Let's begin with a proline in a helix, Pro91 of the target. Proline has no backbone N-H to offer, so a binder meets it mostly through greasy contact. What should surround such a residue? Keep that question in mind as we look at the target, a thioredoxin from Salibacterium salarium, one of a family of small proteins that reduce disulfide bonds.

The target chain: MNEIDSDGFKNQSQGSTAVVFFYTPLCGTCKLAQQMMEHVEKIYDGFLFYKANINQVPDVAKKEKIESVPCLKLYKNGQVMETIYAFHSIPSLLKKLHPSLKQFIKTNK

The binder is a small helical protein of 74 residues, and this is its starting sequence: MSEKREQIREALKELLEDIFYDDLDDFEYILDNFVEVVLDEEGAKFIIREAEEAKYSADDKTYAKYQKILNALN

Where do the two meet? On the binder's first helix, Leu15, Leu16 and Ile19 pack against the target's Pro91, while Phe20 lies on Leu94 and His98. On its second helix, Tyr29, Ile30, Asn33, Phe34 and Val37 cover the stretch from His39 to Asp45, with Phe34 reaching Ile90 and Leu94 as well. On its third, Phe46 and Arg49 touch Leu32, and Glu50 reaches Ser89 and Ile90. Around this greasy middle lie charges: the binder's Asp23 pairs with the target's Lys106, and Asp26 rests on His98.

One caution before we start: the structures are modelled, and the verdicts on binding are presumably sensible guesses by a predictive model, with nothing measured at the bench.

## Round one: glutamate 50

Could I trouble you to judge whether glutamate 50 to leucine, on the third helix, makes this a better or a worse binder? A much worse one, by prediction. Glu50 packs on the target's Ser89, and its side chain hydrogen-bonds to the backbone of Ile90. Leu50 only grazes Met36 and His88. A likely reason is that leucine, having no polar group, cannot replace that hydrogen bond. The starting design stays the parent sequence.

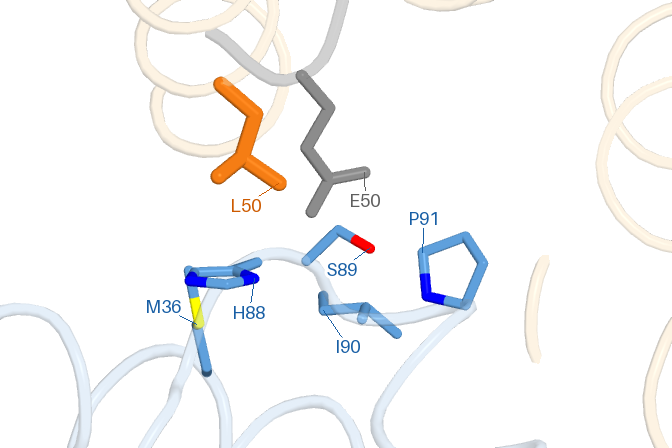
Glutamate 50 to leucine, with the old side chain gray, the new one orange and the target's Met36, His88, Ser89, Ile90 and Pro91 blue. Throughout, dashed lines are the polar contacts of just the one model drawn; only those that persist from model to model count as bonds in the text.

## Round two: positions 13, 23, 26 and 33

Is binding gained or reduced when lysine 13 becomes leucine, aspartate 23 methionine, aspartate 26 leucine and asparagine 33 glutamate, all together? Sharply reduced, the model expects, and it finds no placement of the variant worth trusting. In the parent sequence Lys13 has no steady contact with the target, Asp23 pairs with Lys106, Asp26 packs on His98, and Asn33 hydrogen-bonds to the backbone of Ile43. The edits remove two acids facing a basic patch, which may contribute, but the round cannot say which edit matters most. The parent sequence is unchanged.

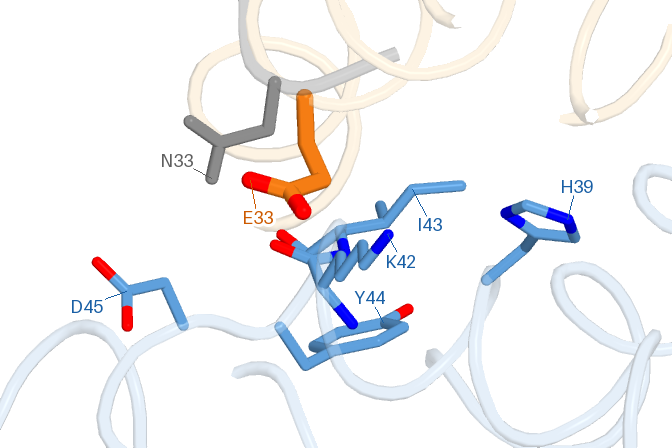
Asparagine 33 to glutamate, the variant laid onto the earlier design's pose, beside the target's His39, Lys42, Ile43, Tyr44 and Asp45.

## Round three: valine 37

If valine 37 to isoleucine went into the second helix, would the complex be more or less stable? Less stable, by prediction. Val37 packs on the target's His39 and Ile43; Ile37 keeps His39 but loses Ile43. Nearby, the binder's Asn33 loses its hydrogen bond to the backbone of Ile43, and Ile30 lets go of Tyr44, though Phe34 picks up Pro91. The added bulk of isoleucine may be enough to disturb a snug fit. We keep the parent sequence.

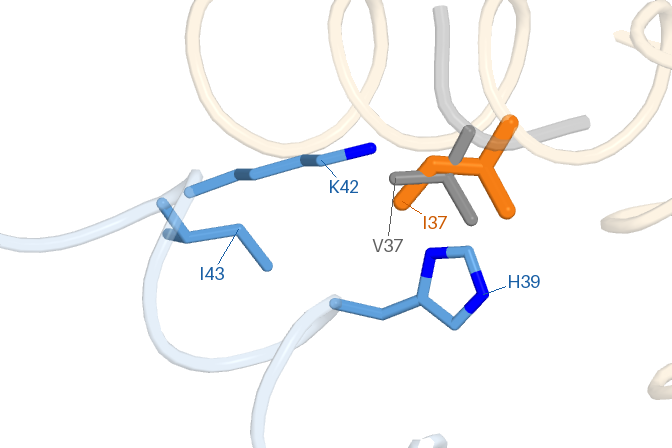
Valine 37 to isoleucine, near the target's His39, Lys42 and Ile43.

## Round four: positions 25, 29, 40 and 50

What affinity change should we expect from aspartate 25 to leucine, tyrosine 29 to arginine, aspartate 40 to asparagine and glutamate 50 to methionine, made as a set? A large predicted decrease, with no dependable pose. Before the edits, Tyr29 hydrogen-bonds to the backbone of the target's Asp45 and packs on Ile105, and Glu50 holds Ser89 and Ile90. Asp25 has no steady contact, and Asp40 only brushes His39. Arginine is not aromatic and brings a positive charge to a surface already rich in lysine, so it may fit poorly, but the blame cannot be divided here. The parent sequence stands.

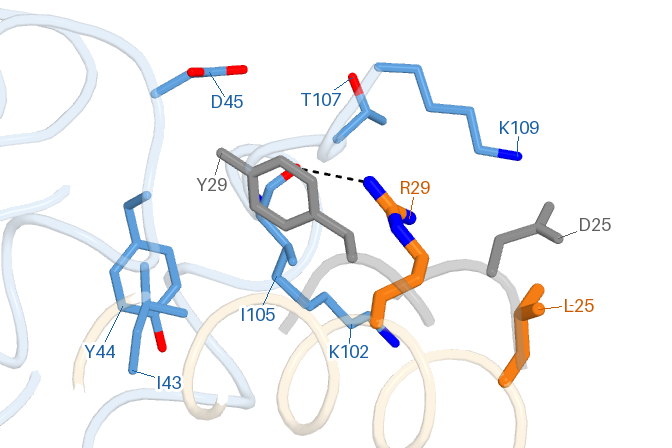
Tyrosine 29 to arginine and aspartate 25 to leucine, with the target's Ile43, Tyr44, Asp45, Lys102, Ile105, Thr107 and Lys109.

## Round five: glutamate 50 to methionine, alone

I need a binder at least as good as the parent sequence. Does glutamate 50 to methionine clear that bar by itself? No, it is predicted to fall short, though less severely than leucine did. Met50 packs on the target's Leu32, taking the place of the binder's own Arg49 there, while the contact with Ser89 and the hydrogen bond to Ile90's backbone disappear. As with leucine, the missing hydrogen bond is the plausible cost. The parent sequence does not change.

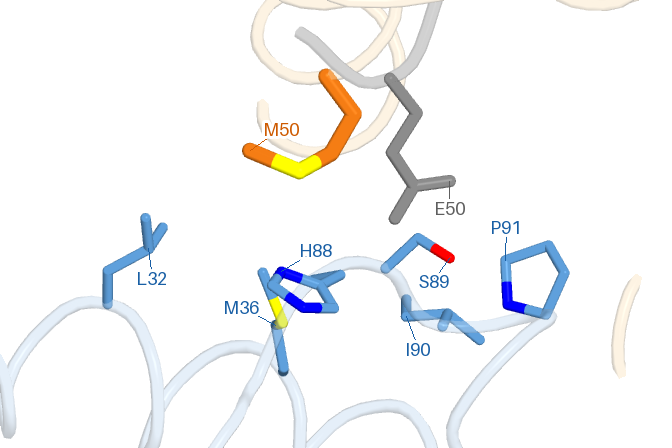
Glutamate 50 to methionine, with the target's Leu32, Met36, His88, Ser89, Ile90 and Pro91.

## Round six: aspartate 26

Now a change that keeps the charge. Would you call the binder better or worse after aspartate 26 to glutamate, on the second helix? Better, the model predicts. Asp26 packs on the target's His98; the longer Glu26 packs on Lys102 and Ile105 instead. Its neighbours respond: the binder's Asp22 now hydrogen-bonds to His98 and forms a salt bridge with Lys102, and Ile19 packs on His98. The extra length probably lets the acid reach the lysine while leaving the histidine to others. This variant becomes the parent sequence.

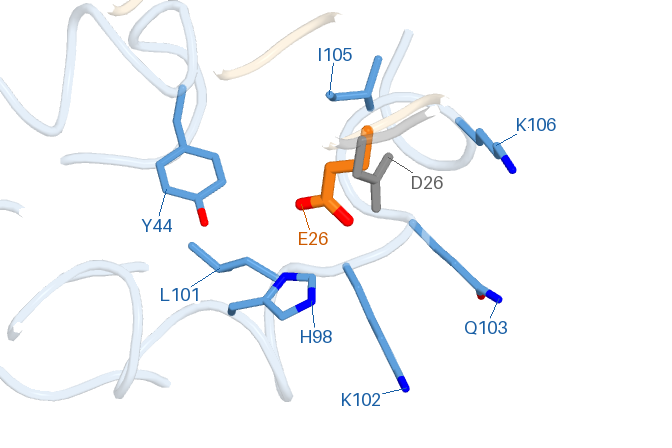
Aspartate 26 to glutamate, among the target's Tyr44, His98, Leu101, Lys102, Gln103, Ile105 and Lys106.

## Round seven: asparagine 33

Is binding gained or reduced with asparagine 33 to glycine? Reduced, by prediction. Asn33 packs on the target's Ile43 and hydrogen-bonds to its backbone; Gly33 has no side chain and merely skims it. Tyr29 gains Tyr44 and Glu26 gains His98, while Ile19 gives up His98. Those gains do not seem to repay the lost hydrogen bond. The parent sequence, with Glu26, carries on.

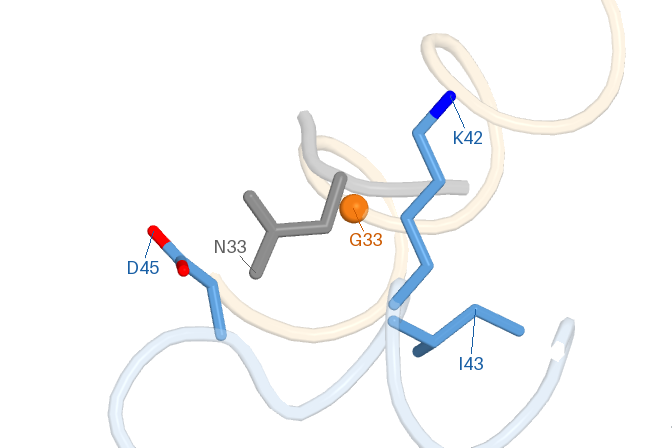
Asparagine 33 to glycine, beside the target's Lys42, Ile43 and Asp45.

## Round eight: positions 16, 26, 29 and 34

Would the complex be more or less stable with leucine 16 to glutamine, glutamate 26 to lysine, tyrosine 29 to phenylalanine and phenylalanine 34 to leucine? Far less stable, the model expects, and the variant's position on the target is left uncertain. In the parent sequence Leu16 packs on Pro91, Glu26 on Lys102 and Ile105, and Phe34 on Ile43, Ile90 and Leu94, while Tyr29 hydrogen-bonds to Asp45. Lysine at 26 would face Lys102 with like charge, a reasonable suspect, though not an isolated one. The parent sequence remains.

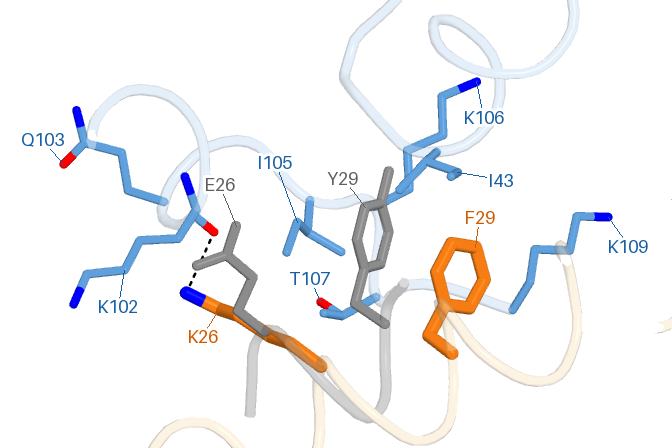
Glutamate 26 to lysine and tyrosine 29 to phenylalanine, with the target's Ile43, Lys102, Gln103, Ile105, Lys106, Thr107 and Lys109.

## Round nine: positions 15, 20, 30 and 47

What happens to the expected affinity with leucine 15 to valine, phenylalanine 20 to leucine, isoleucine 30 to serine and isoleucine 47 to leucine? It drops a long way, and again no pose can be relied on. Leu15 had packed on the target's Pro91, Phe20 on Leu94 and His98, and Ile30 on Ile43 and Tyr44; Ile47 had hardly met Ile90. Serine is small and polar, so it probably serves that greasy spot badly, but the edits were never separated in this round. The parent sequence holds.

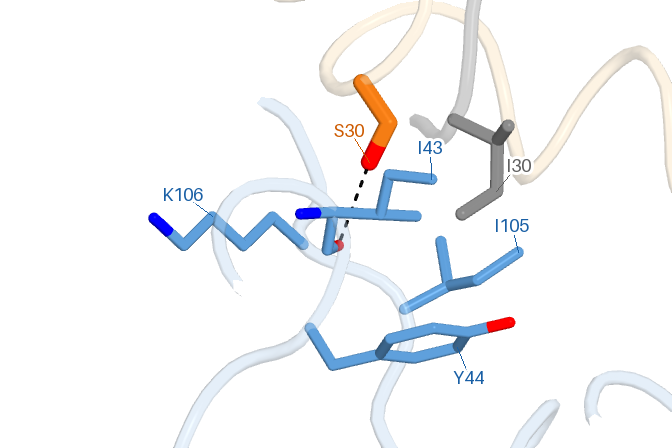
Isoleucine 30 to serine, near the target's Ile43, Tyr44, Ile105 and Lys106.

## Round ten: positions 26, 33, 49 and 50

Do four chemically modest edits, glutamate 26 to aspartate, asparagine 33 to aspartate, arginine 49 to lysine and glutamate 50 to aspartate, at least match the parent sequence? No, they are predicted to fall far short. The whole pose shifts. Asp26 turns to His98 and Ile105, Asp33 keeps Ile43 but not the hydrogen bond to its backbone, Lys49 loses Leu32, and Asp50 keeps Ser89 but lets go of Ile90. Elsewhere the binder's Leu15 leaves Pro91, though Asp23 gains a salt bridge with Lys102. Shorter acids may simply not reach, but the edits share the blame. The parent sequence is kept.

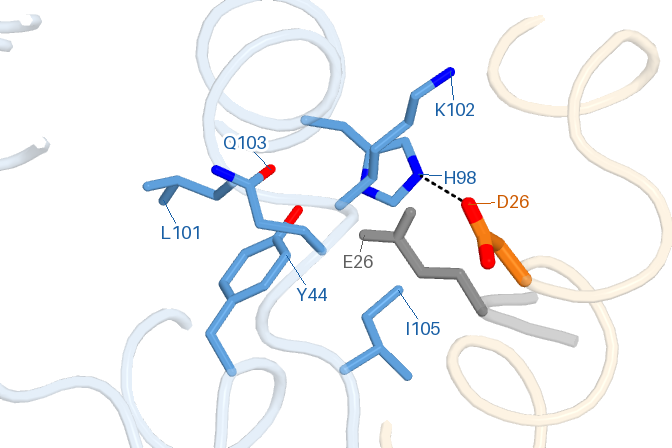
Glutamate 26 to aspartate, with the target's Tyr44, His98, Leu101, Lys102, Gln103 and Ile105.

## Round eleven: phenylalanine 34

Better or worse, then, with phenylalanine 34 to tyrosine, in the middle of the second helix? Better, by prediction. Yet Tyr34 packs on the same target residues as Phe34 did: Ile43, Ile90 and Leu94. Around it, the binder's Val37 trades Lys42 for Ile43, and Glu50 no longer packs on Ile90. The ring is kept and a hydroxyl is added, but the contacts do not show why that helps. The variant becomes the parent sequence.

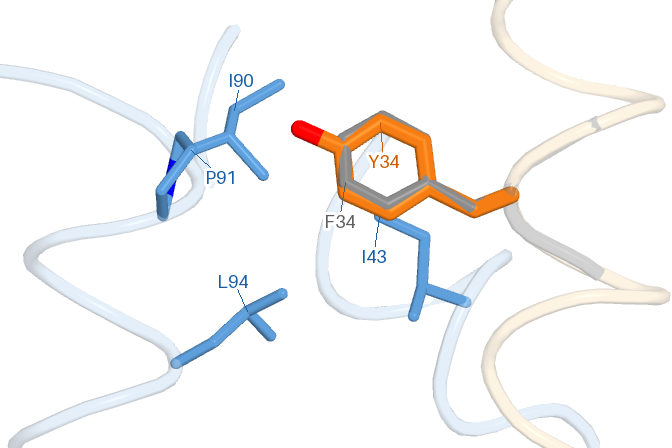
Phenylalanine 34 to tyrosine, against the target's Ile43, Ile90, Pro91 and Leu94.

## Round twelve: positions 29, 30, 37 and 40

Is binding gained or reduced with tyrosine 29 to aspartate, isoleucine 30 to histidine, valine 37 to isoleucine and aspartate 40 to valine? Heavily reduced, the model says, with no convincing pose. Tyr29 had packed on the target's Asp45 and Ile105, Ile30 on Ile43 and Tyr44, Val37 on His39 and Ile43; Asp40 had scarcely touched His39. Aspartate at 29 would put one negative charge near another, Asp45, which may hurt. Isoleucine 37 was unfavorable alone, but how much each edit costs here is unknown. The parent sequence stays.

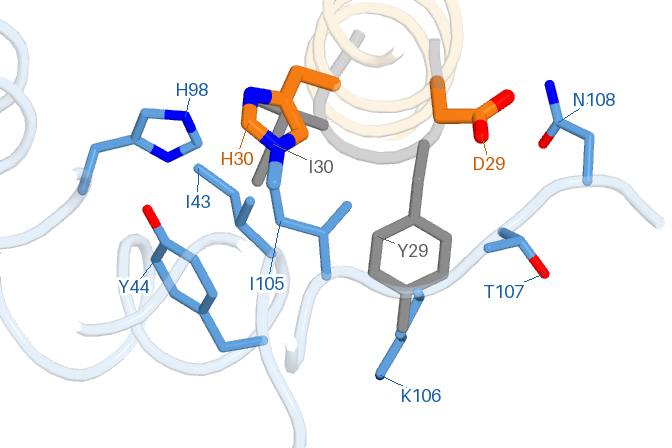
Tyrosine 29 to aspartate and isoleucine 30 to histidine, with the target's Ile43, Tyr44, His98, Ile105, Lys106, Thr107 and Asn108.

## Round thirteen: glutamate 26 back to aspartate

With Tyr34 now in place, would the complex be more or less stable if glutamate 26 to aspartate were made alone? Less stable, by prediction. Glu26 packs on the target's Lys102; Asp26 instead hydrogen-bonds to His98 and packs on it and Ile105. The binder's Ile19 and Asp22 both lose their hydrogen bonds to His98. The charge is the same, so the shorter reach is the likely difference, in keeping with round six. We hold on to the parent sequence.

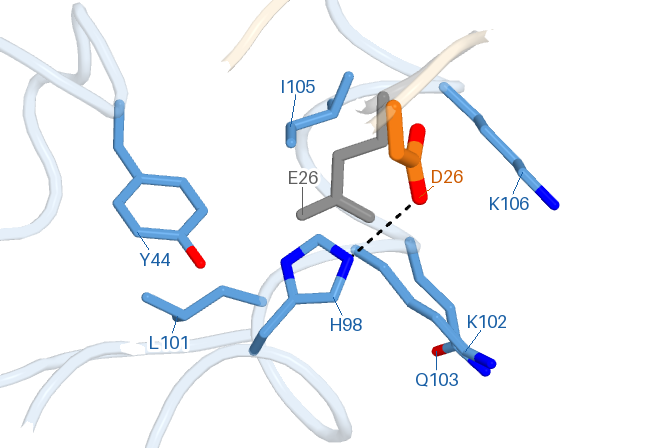
Glutamate 26 to aspartate in the Tyr34 background, with the target's Tyr44, His98, Leu101, Lys102, Gln103, Ile105 and Lys106.

## Round fourteen: phenylalanine 46

What affinity change do we expect when phenylalanine 46, a large greasy residue on the third helix, goes to glutamine? None to speak of, the model predicts. Phe46 packs on the target's Leu32, Gln35, Met36, His39 and Ile90; Gln46 keeps only His39 and Ile90. Asp22, Tyr29 and Val37 also lose some packing. Why does so much lost contact cost so little? The contacts do not tell us. The parent sequence keeps Phe46.

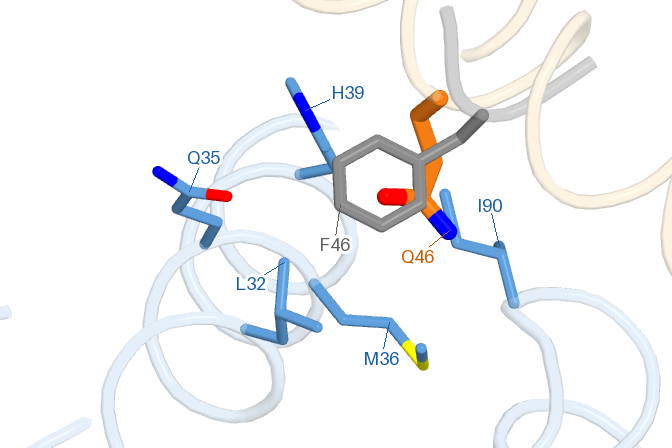
Phenylalanine 46 to glutamine, with the target's Leu32, Gln35, Met36, His39 and Ile90.

## Round fifteen: glutamate 50 to arginine

Does glutamate 50 to arginine, polar but of opposite charge, give a binder at least as good as the parent sequence? No, it is predicted to fall well short. Arg50 hydrogen-bonds to the backbone of the target's His88, but the hold on Ser89 and on Ile90's backbone is gone. Arg49 gains a hydrogen bond to Gln35 and Glu26 one to His98, while Ile19 and Asp22 lose theirs to His98. A new hydrogen bond in another place apparently does not make up for the one to Ile90. The parent sequence is untouched.

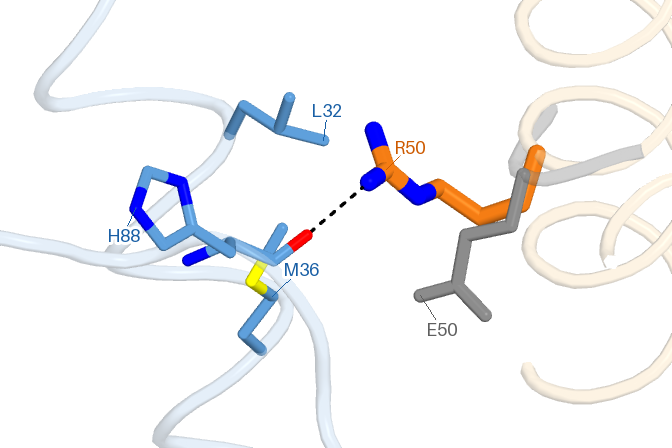
Glutamate 50 to arginine, the old binder laid onto the new pose, near the target's Leu32, Met36 and His88.

## Round sixteen: positions 20, 24, 46 and 63

May I ask for one more judgement: better or worse with phenylalanine 20 to leucine, leucine 24 to serine, phenylalanine 46 to glutamine and tyrosine 63 to phenylalanine? Better, by prediction. Leu20 still packs on the target's Leu94 and His98. Ser24 hydrogen-bonds to Lys102, where Leu24 had no steady contact. Gln46 again keeps His39 and Ile90, and position 63 touches nothing before or after. Asp25 and Glu26 now reach Thr107. Serine's polar side chain may suit the lysine, but no edit can claim the gain, since only glutamine 46 was tried alone, and it was neutral. This variant becomes the parent sequence.

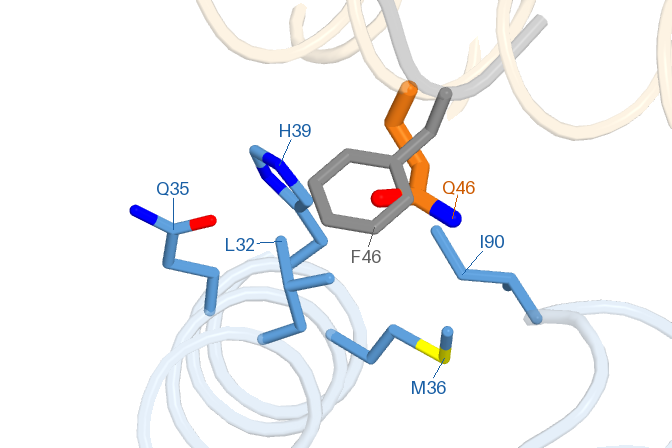
Phenylalanine 46 to glutamine within the set of edits, with the target's Leu32, Gln35, Met36, His39 and Ile90.

## Where the design ends up

That last variant is the overall best, predicted to bind far better than the starting design. It carries Leu20, Ser24, Glu26, Tyr34, Gln46 and Phe63.

The final binder: MSEKREQIREALKELLEDILYDDSDEFEYILDNYVEVVLDEEGAKQIIREAEEAKYSADDKTFAKYQKILNALN

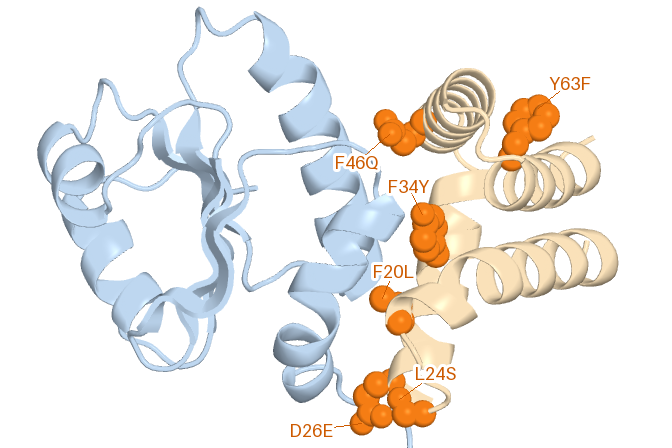
The whole final complex, target pale blue and binder pale orange, with the side chains that differ from the start as orange spheres.

## What does this target want from a binder?

On the third helix, the predictions favor glutamate at 50, hydrogen-bonded to the backbone of Ile90. Leucine, methionine and arginine each fail there alone, and aspartate fares badly within a set. Position 46 is more forgiving: glutamine does about as well as phenylalanine.

On the second helix, they favor asparagine at 33, bonded to the backbone of Ile43, and valine rather than isoleucine at 37. At 34 an aromatic ring serves well, tyrosine better than phenylalanine. Tyr29 and Ile30 look worth keeping, though their replacements were tried only in company.

Facing His98 and Lys102, they favor acids of the right length: glutamate over aspartate at 26, with Asp22 beside it. Lysine at 26 looks unwise, though it was never tested alone. Ser24 may help.

And Pro91, where we began? The final model still surrounds it with Leu15, Leu16 and Ile19. Changes to the two leucines came only in sets that did badly, so keeping them greasy is a sensible choice rather than a settled one.